The target is an HTH domain-containing protein from Vibrio.

Target sequence: MSNLFLSENRSQYLKSLFPELTDKQFNCLFYYSLGFPSEKIAKIVGCSNKTIRNQIQILKEKLSLHTSSDLRIIFLIRVITPREDHA

Starting antibody Fv, with heavy (HC) and light (LC) chains each numbered sequentially: VH: EVQLVQSGAEVKKPGDSLKISCKGSGYTFTKHRIGWVRQKPGKGLEWMGIINPSSSKTRYSPSSLGQVSISVDKSISTAYLQWSSLKASDTAMYYCARRLRLENSYYEGMIFDYWGQGTLVTVSS VL: QSVLTQPPSVSAAPGQKVTISCSGSNSNIYLGRVSWYQQLPETAPKLLIYENNKRPSGIPDRFSGSKSGTSATLGITGLQTGDEADYYCGTYDVIKRVNVFGTGTKVTVL

Every structure and binding effect described here is a computational prediction, not a measurement.

## Candidate 1

Problem: Does LC Y30A with LC L31V show enhanced affinity over the starting design?

Solution: No, predicted affinity is diminished. In CDR-L1, LC Y30 lies against target H66 and hydrogen-bonds to target D70, while LC L31 touches target I73. Smaller side chains may sacrifice these contacts, but no reliable pose emerges to confirm it.

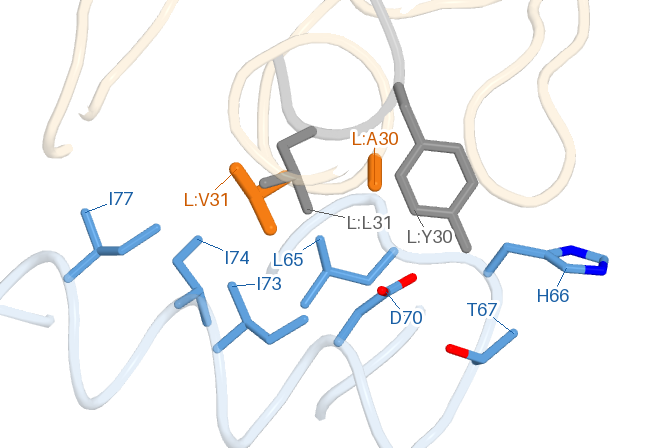
LC Y30A and L31V near target H66, D70 and I73, with old side chains gray, new ones orange and target residues blue. The close-ups each come from a single predicted structure, whose polar contacts are dashed; only those that persist from model to model count as bonds in the text.

## Candidate 2

Problem: Would HC R33Y with HC Y106S outcompete the starting design?

Solution: No, it is predicted to lose. HC R33 in CDR-H1 meets target D85, and HC Y106 in CDR-H3 rests against target L17, P19 and R78. The variant's placement is uncertain, but serine probably cannot fill the ring's space.

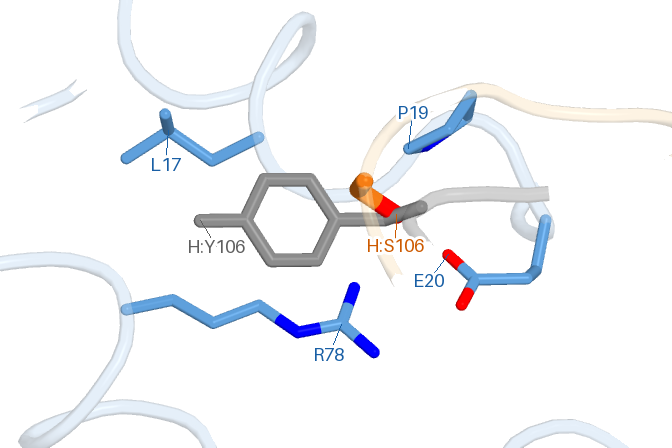
HC Y106S overlaid on the earlier pose, near target L17, P19 and R78.

## Candidate 3

Problem: Would HC S105V with LC V94R be considered affinity-maturing?

Solution: No, the pair erodes predicted affinity. HC S105 only grazes target P19 and E20, whereas LC V94 in CDR-L3 sits against target I77. Charged arginine may suit that hydrophobic spot poorly, though the new contacts are unresolved.

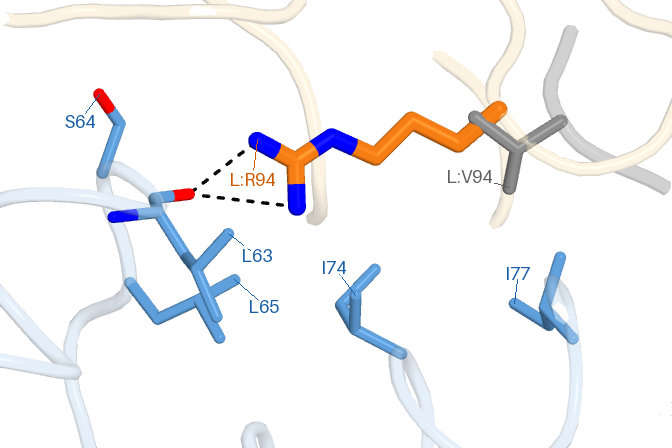
LC V94R near target I74 and I77.

## Candidate 4

Problem: Does HC Y106F with LC R33G hurt or help binding?

Solution: It hurts predicted binding. Phenylalanine keeps the HC Y106 ring without its hydroxyl, and glycine removes the CDR-L1 side chain that hydrogen-bonds to target S64. Without a dependable pose, either loss could be responsible.

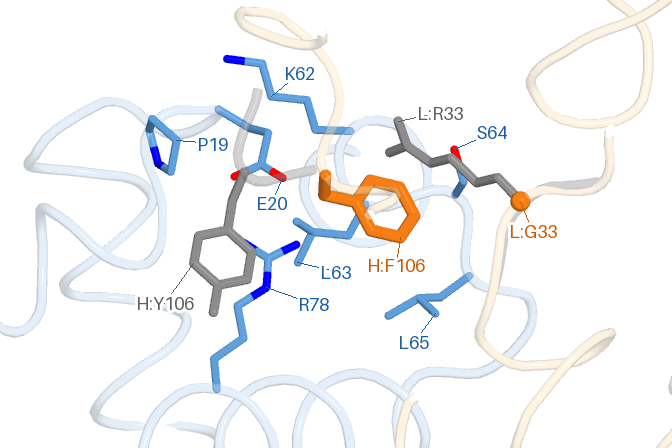
HC Y106F and LC R33G overlaid on the earlier pose, near target P19, S64 and R78.

## Candidate 5

Problem: What happens to binding with HC N104T and LC Y30F?

Solution: It is predicted to go down. HC N104 in CDR-H3 merely brushes target P19 and E20. Phenylalanine cannot reproduce the hydrogen bond from LC Y30 to target D70, a plausible cause, although the variant cannot be placed reliably.

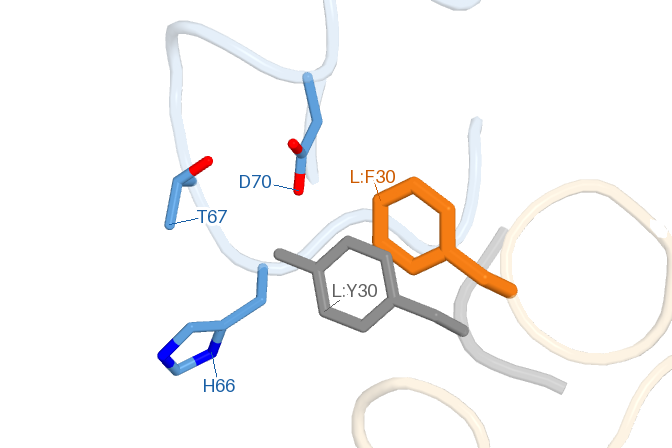
LC Y30F near target H66 and D70.

## Candidate 6

Problem: Does LC Y30N with LC R33H show enhanced affinity over the starting design?

Solution: Yes, predicted affinity is enhanced, making this the best design so far. LC N30 keeps the hydrogen bond to target D70, suggesting that a polar group matters more here than a ring. LC H33 gives up the bond to target S64, but LC N52 bonds to that residue instead, and framework LC K67 to its backbone. LC L31 also gains contact with target D70.

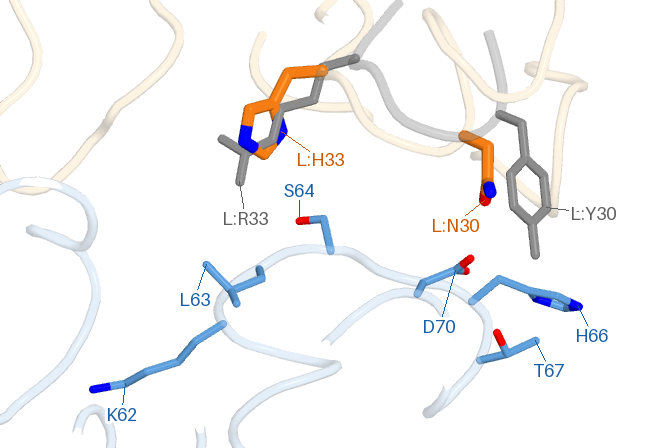
LC Y30N and R33H near target S64, H66 and D70.

## Candidate 7

Problem: Would HC T28D with HC N52S outcompete the best design so far?

Solution: Plausibly not; they are predicted to be evenly matched, so candidate 6 stays. HC position 28 in CDR-H1 makes no lasting contact either way. In CDR-H2, serine replaces a now disengaged asparagine and only skims target H86 and A87.

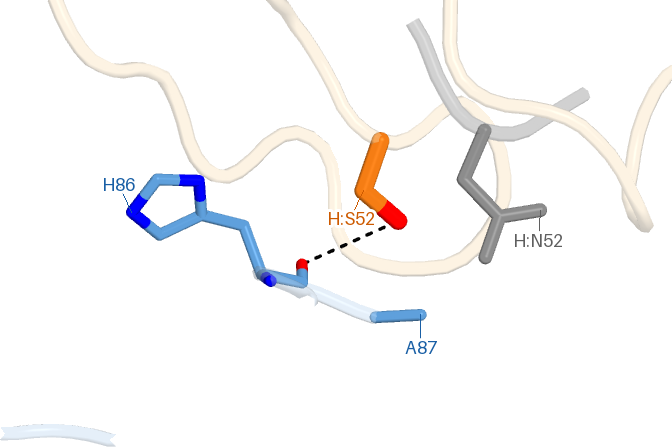
HC N52S near target H86 and A87.

## Candidate 8

Problem: Would HC Y106I with LC N30L mature affinity?

Solution: No, predicted affinity erodes sharply, and no trustworthy pose emerges. Leucine cannot hydrogen-bond to target D70 as LC N30 does, and branched isoleucine may fit target L17, P19 and R78 less well than a flat ring.

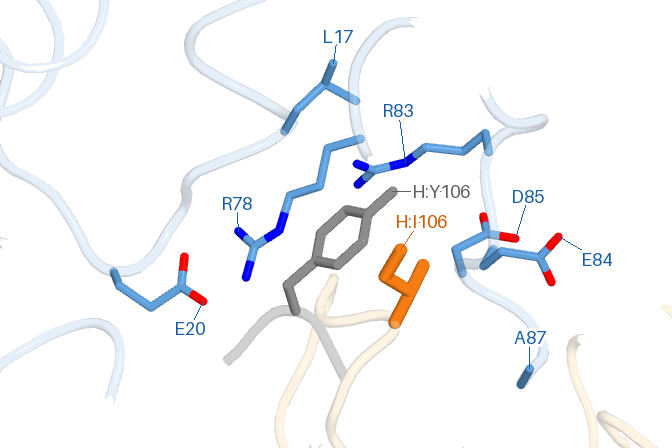
HC Y106I overlaid on the earlier pose, near target L17 and R78.

## Candidate 9

Problem: Does HC K57R with HC I111A hurt or help binding?

Solution: It helps predicted binding, and both substitutions carry forward. In CDR-H2, HC K57 has no steady partner, whereas arginine lies against target E84 and forms a salt bridge with target D85. Its broad, positive tip plausibly suits this acidic tail, although HC R59 loses its bridge to target E84. HC position 111 in CDR-H3 has no steady contact before or after, but could contribute indirectly.

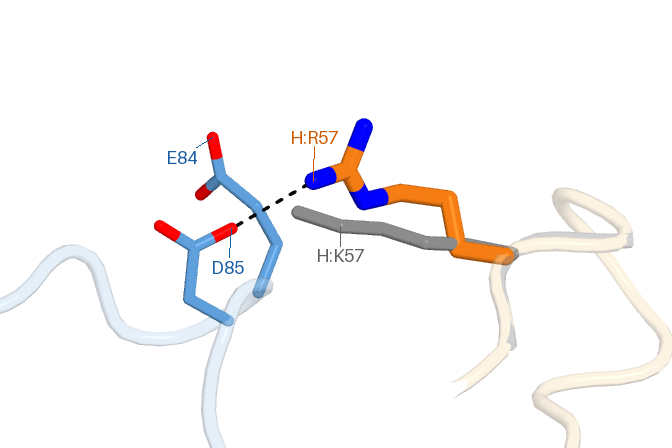
HC K57R near target E84 and D85, with the old binder overlaid on the new pose.

## Candidate 10

Problem: What happens to binding with HC Y107A and LC V94S?

Solution: It is expected to fall steeply. HC Y107 in CDR-H3 presses against target R78 and H86, while LC V94 now only brushes target I77 and H86. Losing the ring seems the larger cost, though the resulting structure is uncertain.

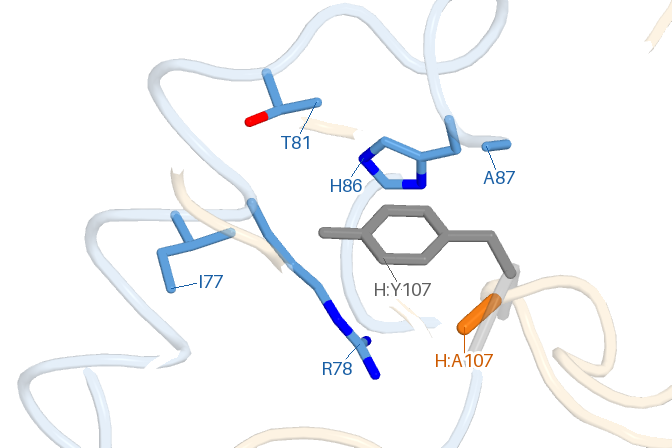
HC Y107A near target R78 and H86.

## Candidate 11

Problem: Does HC S105A with HC Y106F show enhanced affinity over the best design so far?

Solution: No, predicted affinity is greatly diminished. HC position 105 loses its backbone hydrogen bond to target R83. HC F106 holds target R78 and R83 but releases target L17 and P19, and LC R97 loses a salt bridge to target D85. These small chemical changes may reseat CDR-H3.

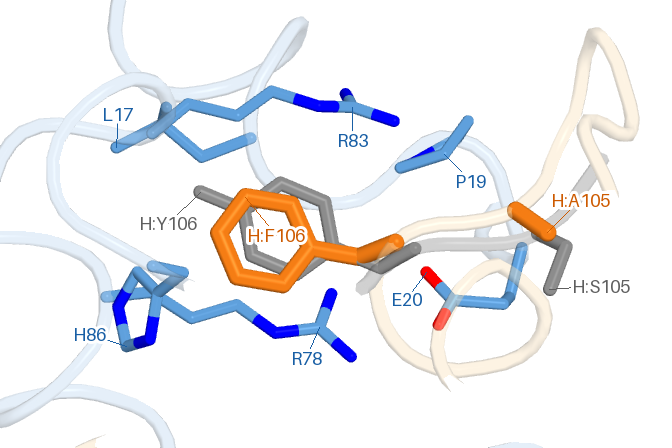
HC S105A and Y106F near target P19, R78 and R83.

## Candidate 12

Problem: Would LC L31E with LC Y92F outcompete the best design so far?

Solution: No, it is predicted to lose badly. LC L31 touches target D70 and I74, where glutamate risks repulsion from the aspartate. In CDR-L3, LC Y92 hydrogen-bonds to target H86 and the A87 backbone through a hydroxyl that phenylalanine lacks. No reliable pose distinguishes these explanations.

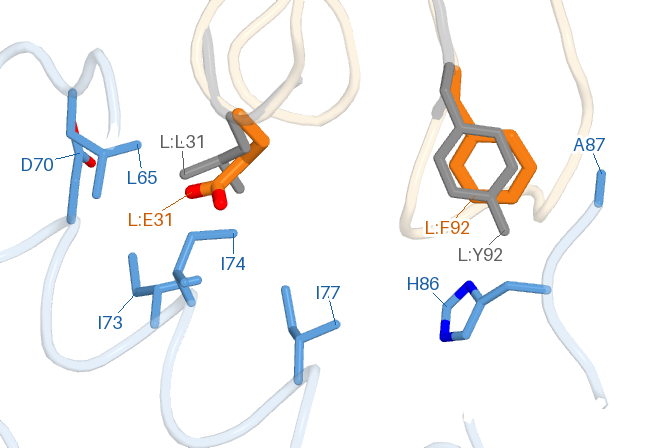
LC L31E and Y92F overlaid on the earlier pose, near target D70, I74, H86 and A87.

## Candidate 13

Problem: Would HC R57G with LC L31P count as affinity-maturing?

Solution: No, the pair severely erodes predicted affinity. Glycine cannot form the salt bridge to target D85, and proline may distort CDR-L1 where leucine meets target D70 and I74. The new arrangement is unresolved.

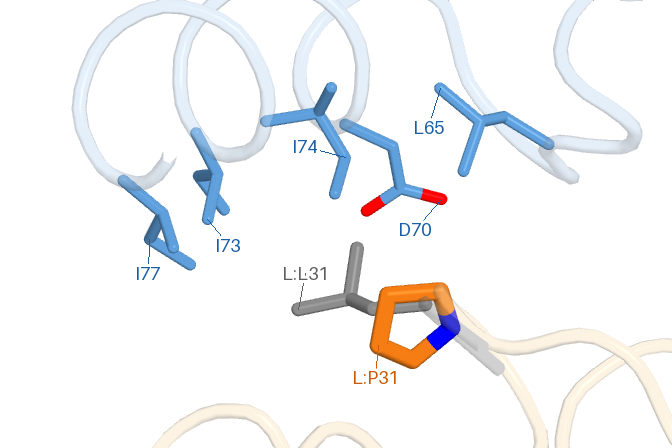
LC L31P overlaid on the earlier pose, near target D70 and I74.

## Candidate 14

Problem: Does HC N52S with HC E103P hurt or help binding?

Solution: It greatly helps predicted binding, and both substitutions are kept. HC position 52 goes from no steady contact to grazing target D85 and A87, while HC position 103 brushes target P19 either way, which hardly explains the gain. The pose shifts, however: HC R33 settles against target D85 and H86, moving its hydrogen bond from the latter's backbone to the former's. Since HC N52S brings no evident gain in candidate 7, proline may be shaping CDR-H3 favorably, but neither substitution is tested alone.

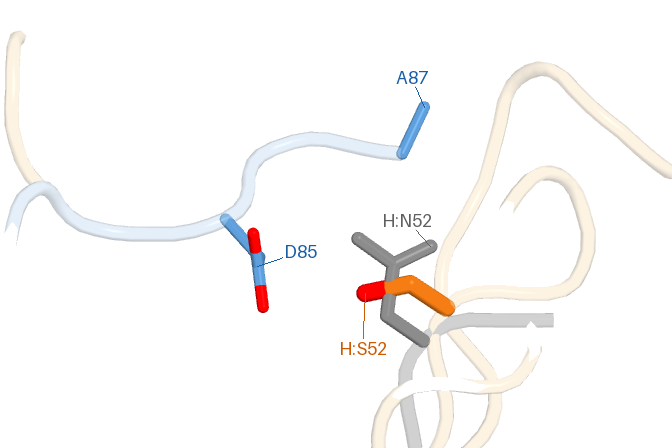
HC N52S near target D85 and A87.

## Candidate 15

Problem: What happens to binding with HC R33S and HC Y106F?

Solution: It is predicted to drop sharply. Serine, probably too short, loses arginine's hold on target D85, H86 and A87. HC F106 retains target L17 and R78 but loses target P19 and the hydrogen bonds, including one to the target E84 backbone that presumably needs the hydroxyl.

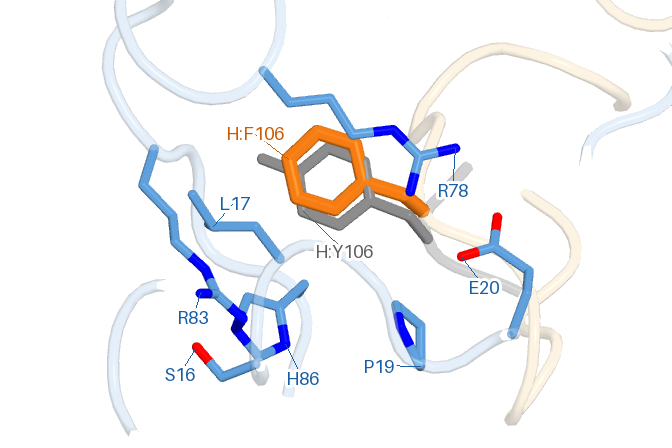
HC Y106F near target L17, P19 and R78.

## Candidate 16

Problem: Does HC S54A with LC Y92N show enhanced affinity over the best design so far?

Solution: No, computed affinity is much diminished. Alanine removes a CDR-H2 hydrogen bond to the target A87 backbone. LC Y92 now touches and hydrogen-bonds to target E84, which the shorter asparagine apparently cannot reach.

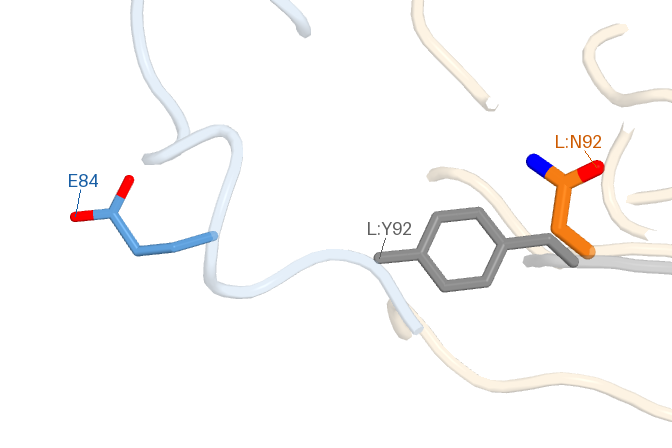
LC Y92N near target E84.

## Candidate 17

Problem: Would HC S52A with LC R97N outcompete the best design so far?

Solution: No, it is expected to lose by a wide margin. LC R97 in CDR-L3 lies along target T81 and P82 and forms a salt bridge with target E84; short, neutral asparagine only grazes target T81. HC A52 also loses serine's faint contacts with target D85 and A87.

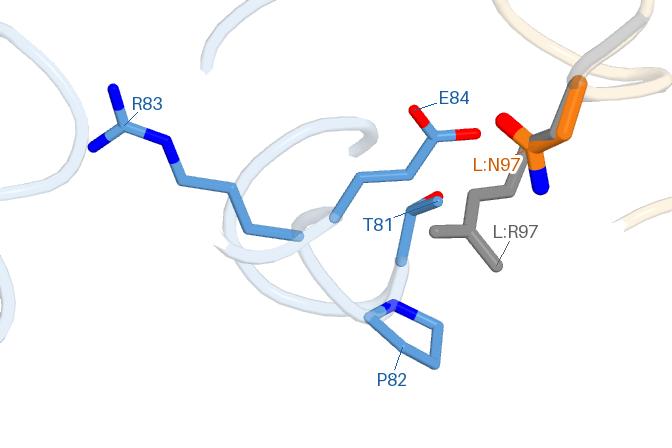
LC R97N near target T81, P82 and E84.

## Candidate 18

Problem: Would HC K31P with LC Y92W mature affinity?

Solution: No, modelled affinity erodes heavily. Tryptophan loses tyrosine's hold on target E84, perhaps through its bulk or missing hydroxyl. Proline in CDR-H1 drops lysine's light contacts with target H86 and A87, and HC S54 and R57 lose their bonds to the tail.

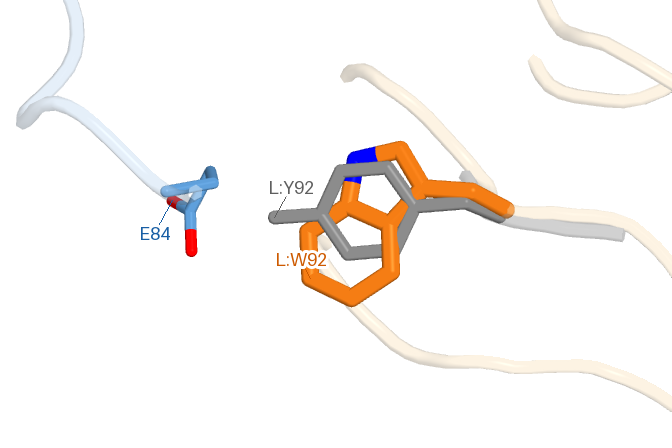
LC Y92W near target E84.

## What the predictions favor

The best design overall is candidate 14, carrying HC N52S, K57R, E103P and I111A with LC Y30N and R33H. It is predicted to bind far better than the start, with moderate confidence in its interface.

Final sequences: VH: EVQLVQSGAEVKKPGDSLKISCKGSGYTFTKHRIGWVRQKPGKGLEWMGIISPSSSRTRYSPSSLGQVSISVDKSISTAYLQWSSLKASDTAMYYCARRLRLPNSYYEGMAFDYWGQGTLVTVSS VL: QSVLTQPPSVSAAPGQKVTISCSGSNSNINLGHVSWYQQLPETAPKLLIYENNKRPSGIPDRFSGSKSGTSATLGITGLQTGDEADYYCGTYDVIKRVNVFGTGTKVTVL

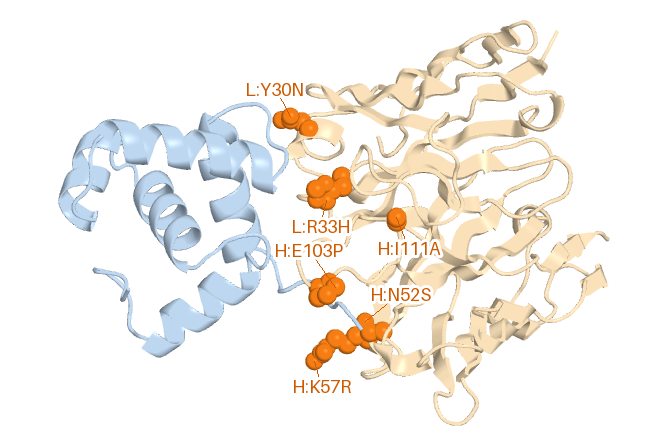
The final complex, with the target pale blue, the binder pale orange and side chains that differ from the start as orange spheres.

Along the target's acidic tail, the predictions favor arginines at HC 33, HC 57 and LC 97, supported by hydrogen-bonding hydroxyls at HC S54 and LC Y92. They favor tyrosines at HC 106 and 107 against target R78 and E84, with the first also covering target L17 and P19. Serine at HC 52 and proline at HC 103 are favored together, possibly for positioning.

Beside target D70, the preference is for a hydrogen-bonding asparagine at LC 30 and leucine at LC 31. Hydrophobic LC V94 and I95 cover target I77.

Because substitutions come in pairs, individual preferences remain inferences. The predictions argue against shortening the tail-binding arginines, stripping rings or hydroxyls from HC Y106, HC Y107 or LC Y92, placing glutamate or proline at LC 31, and putting arginine or serine at LC 94.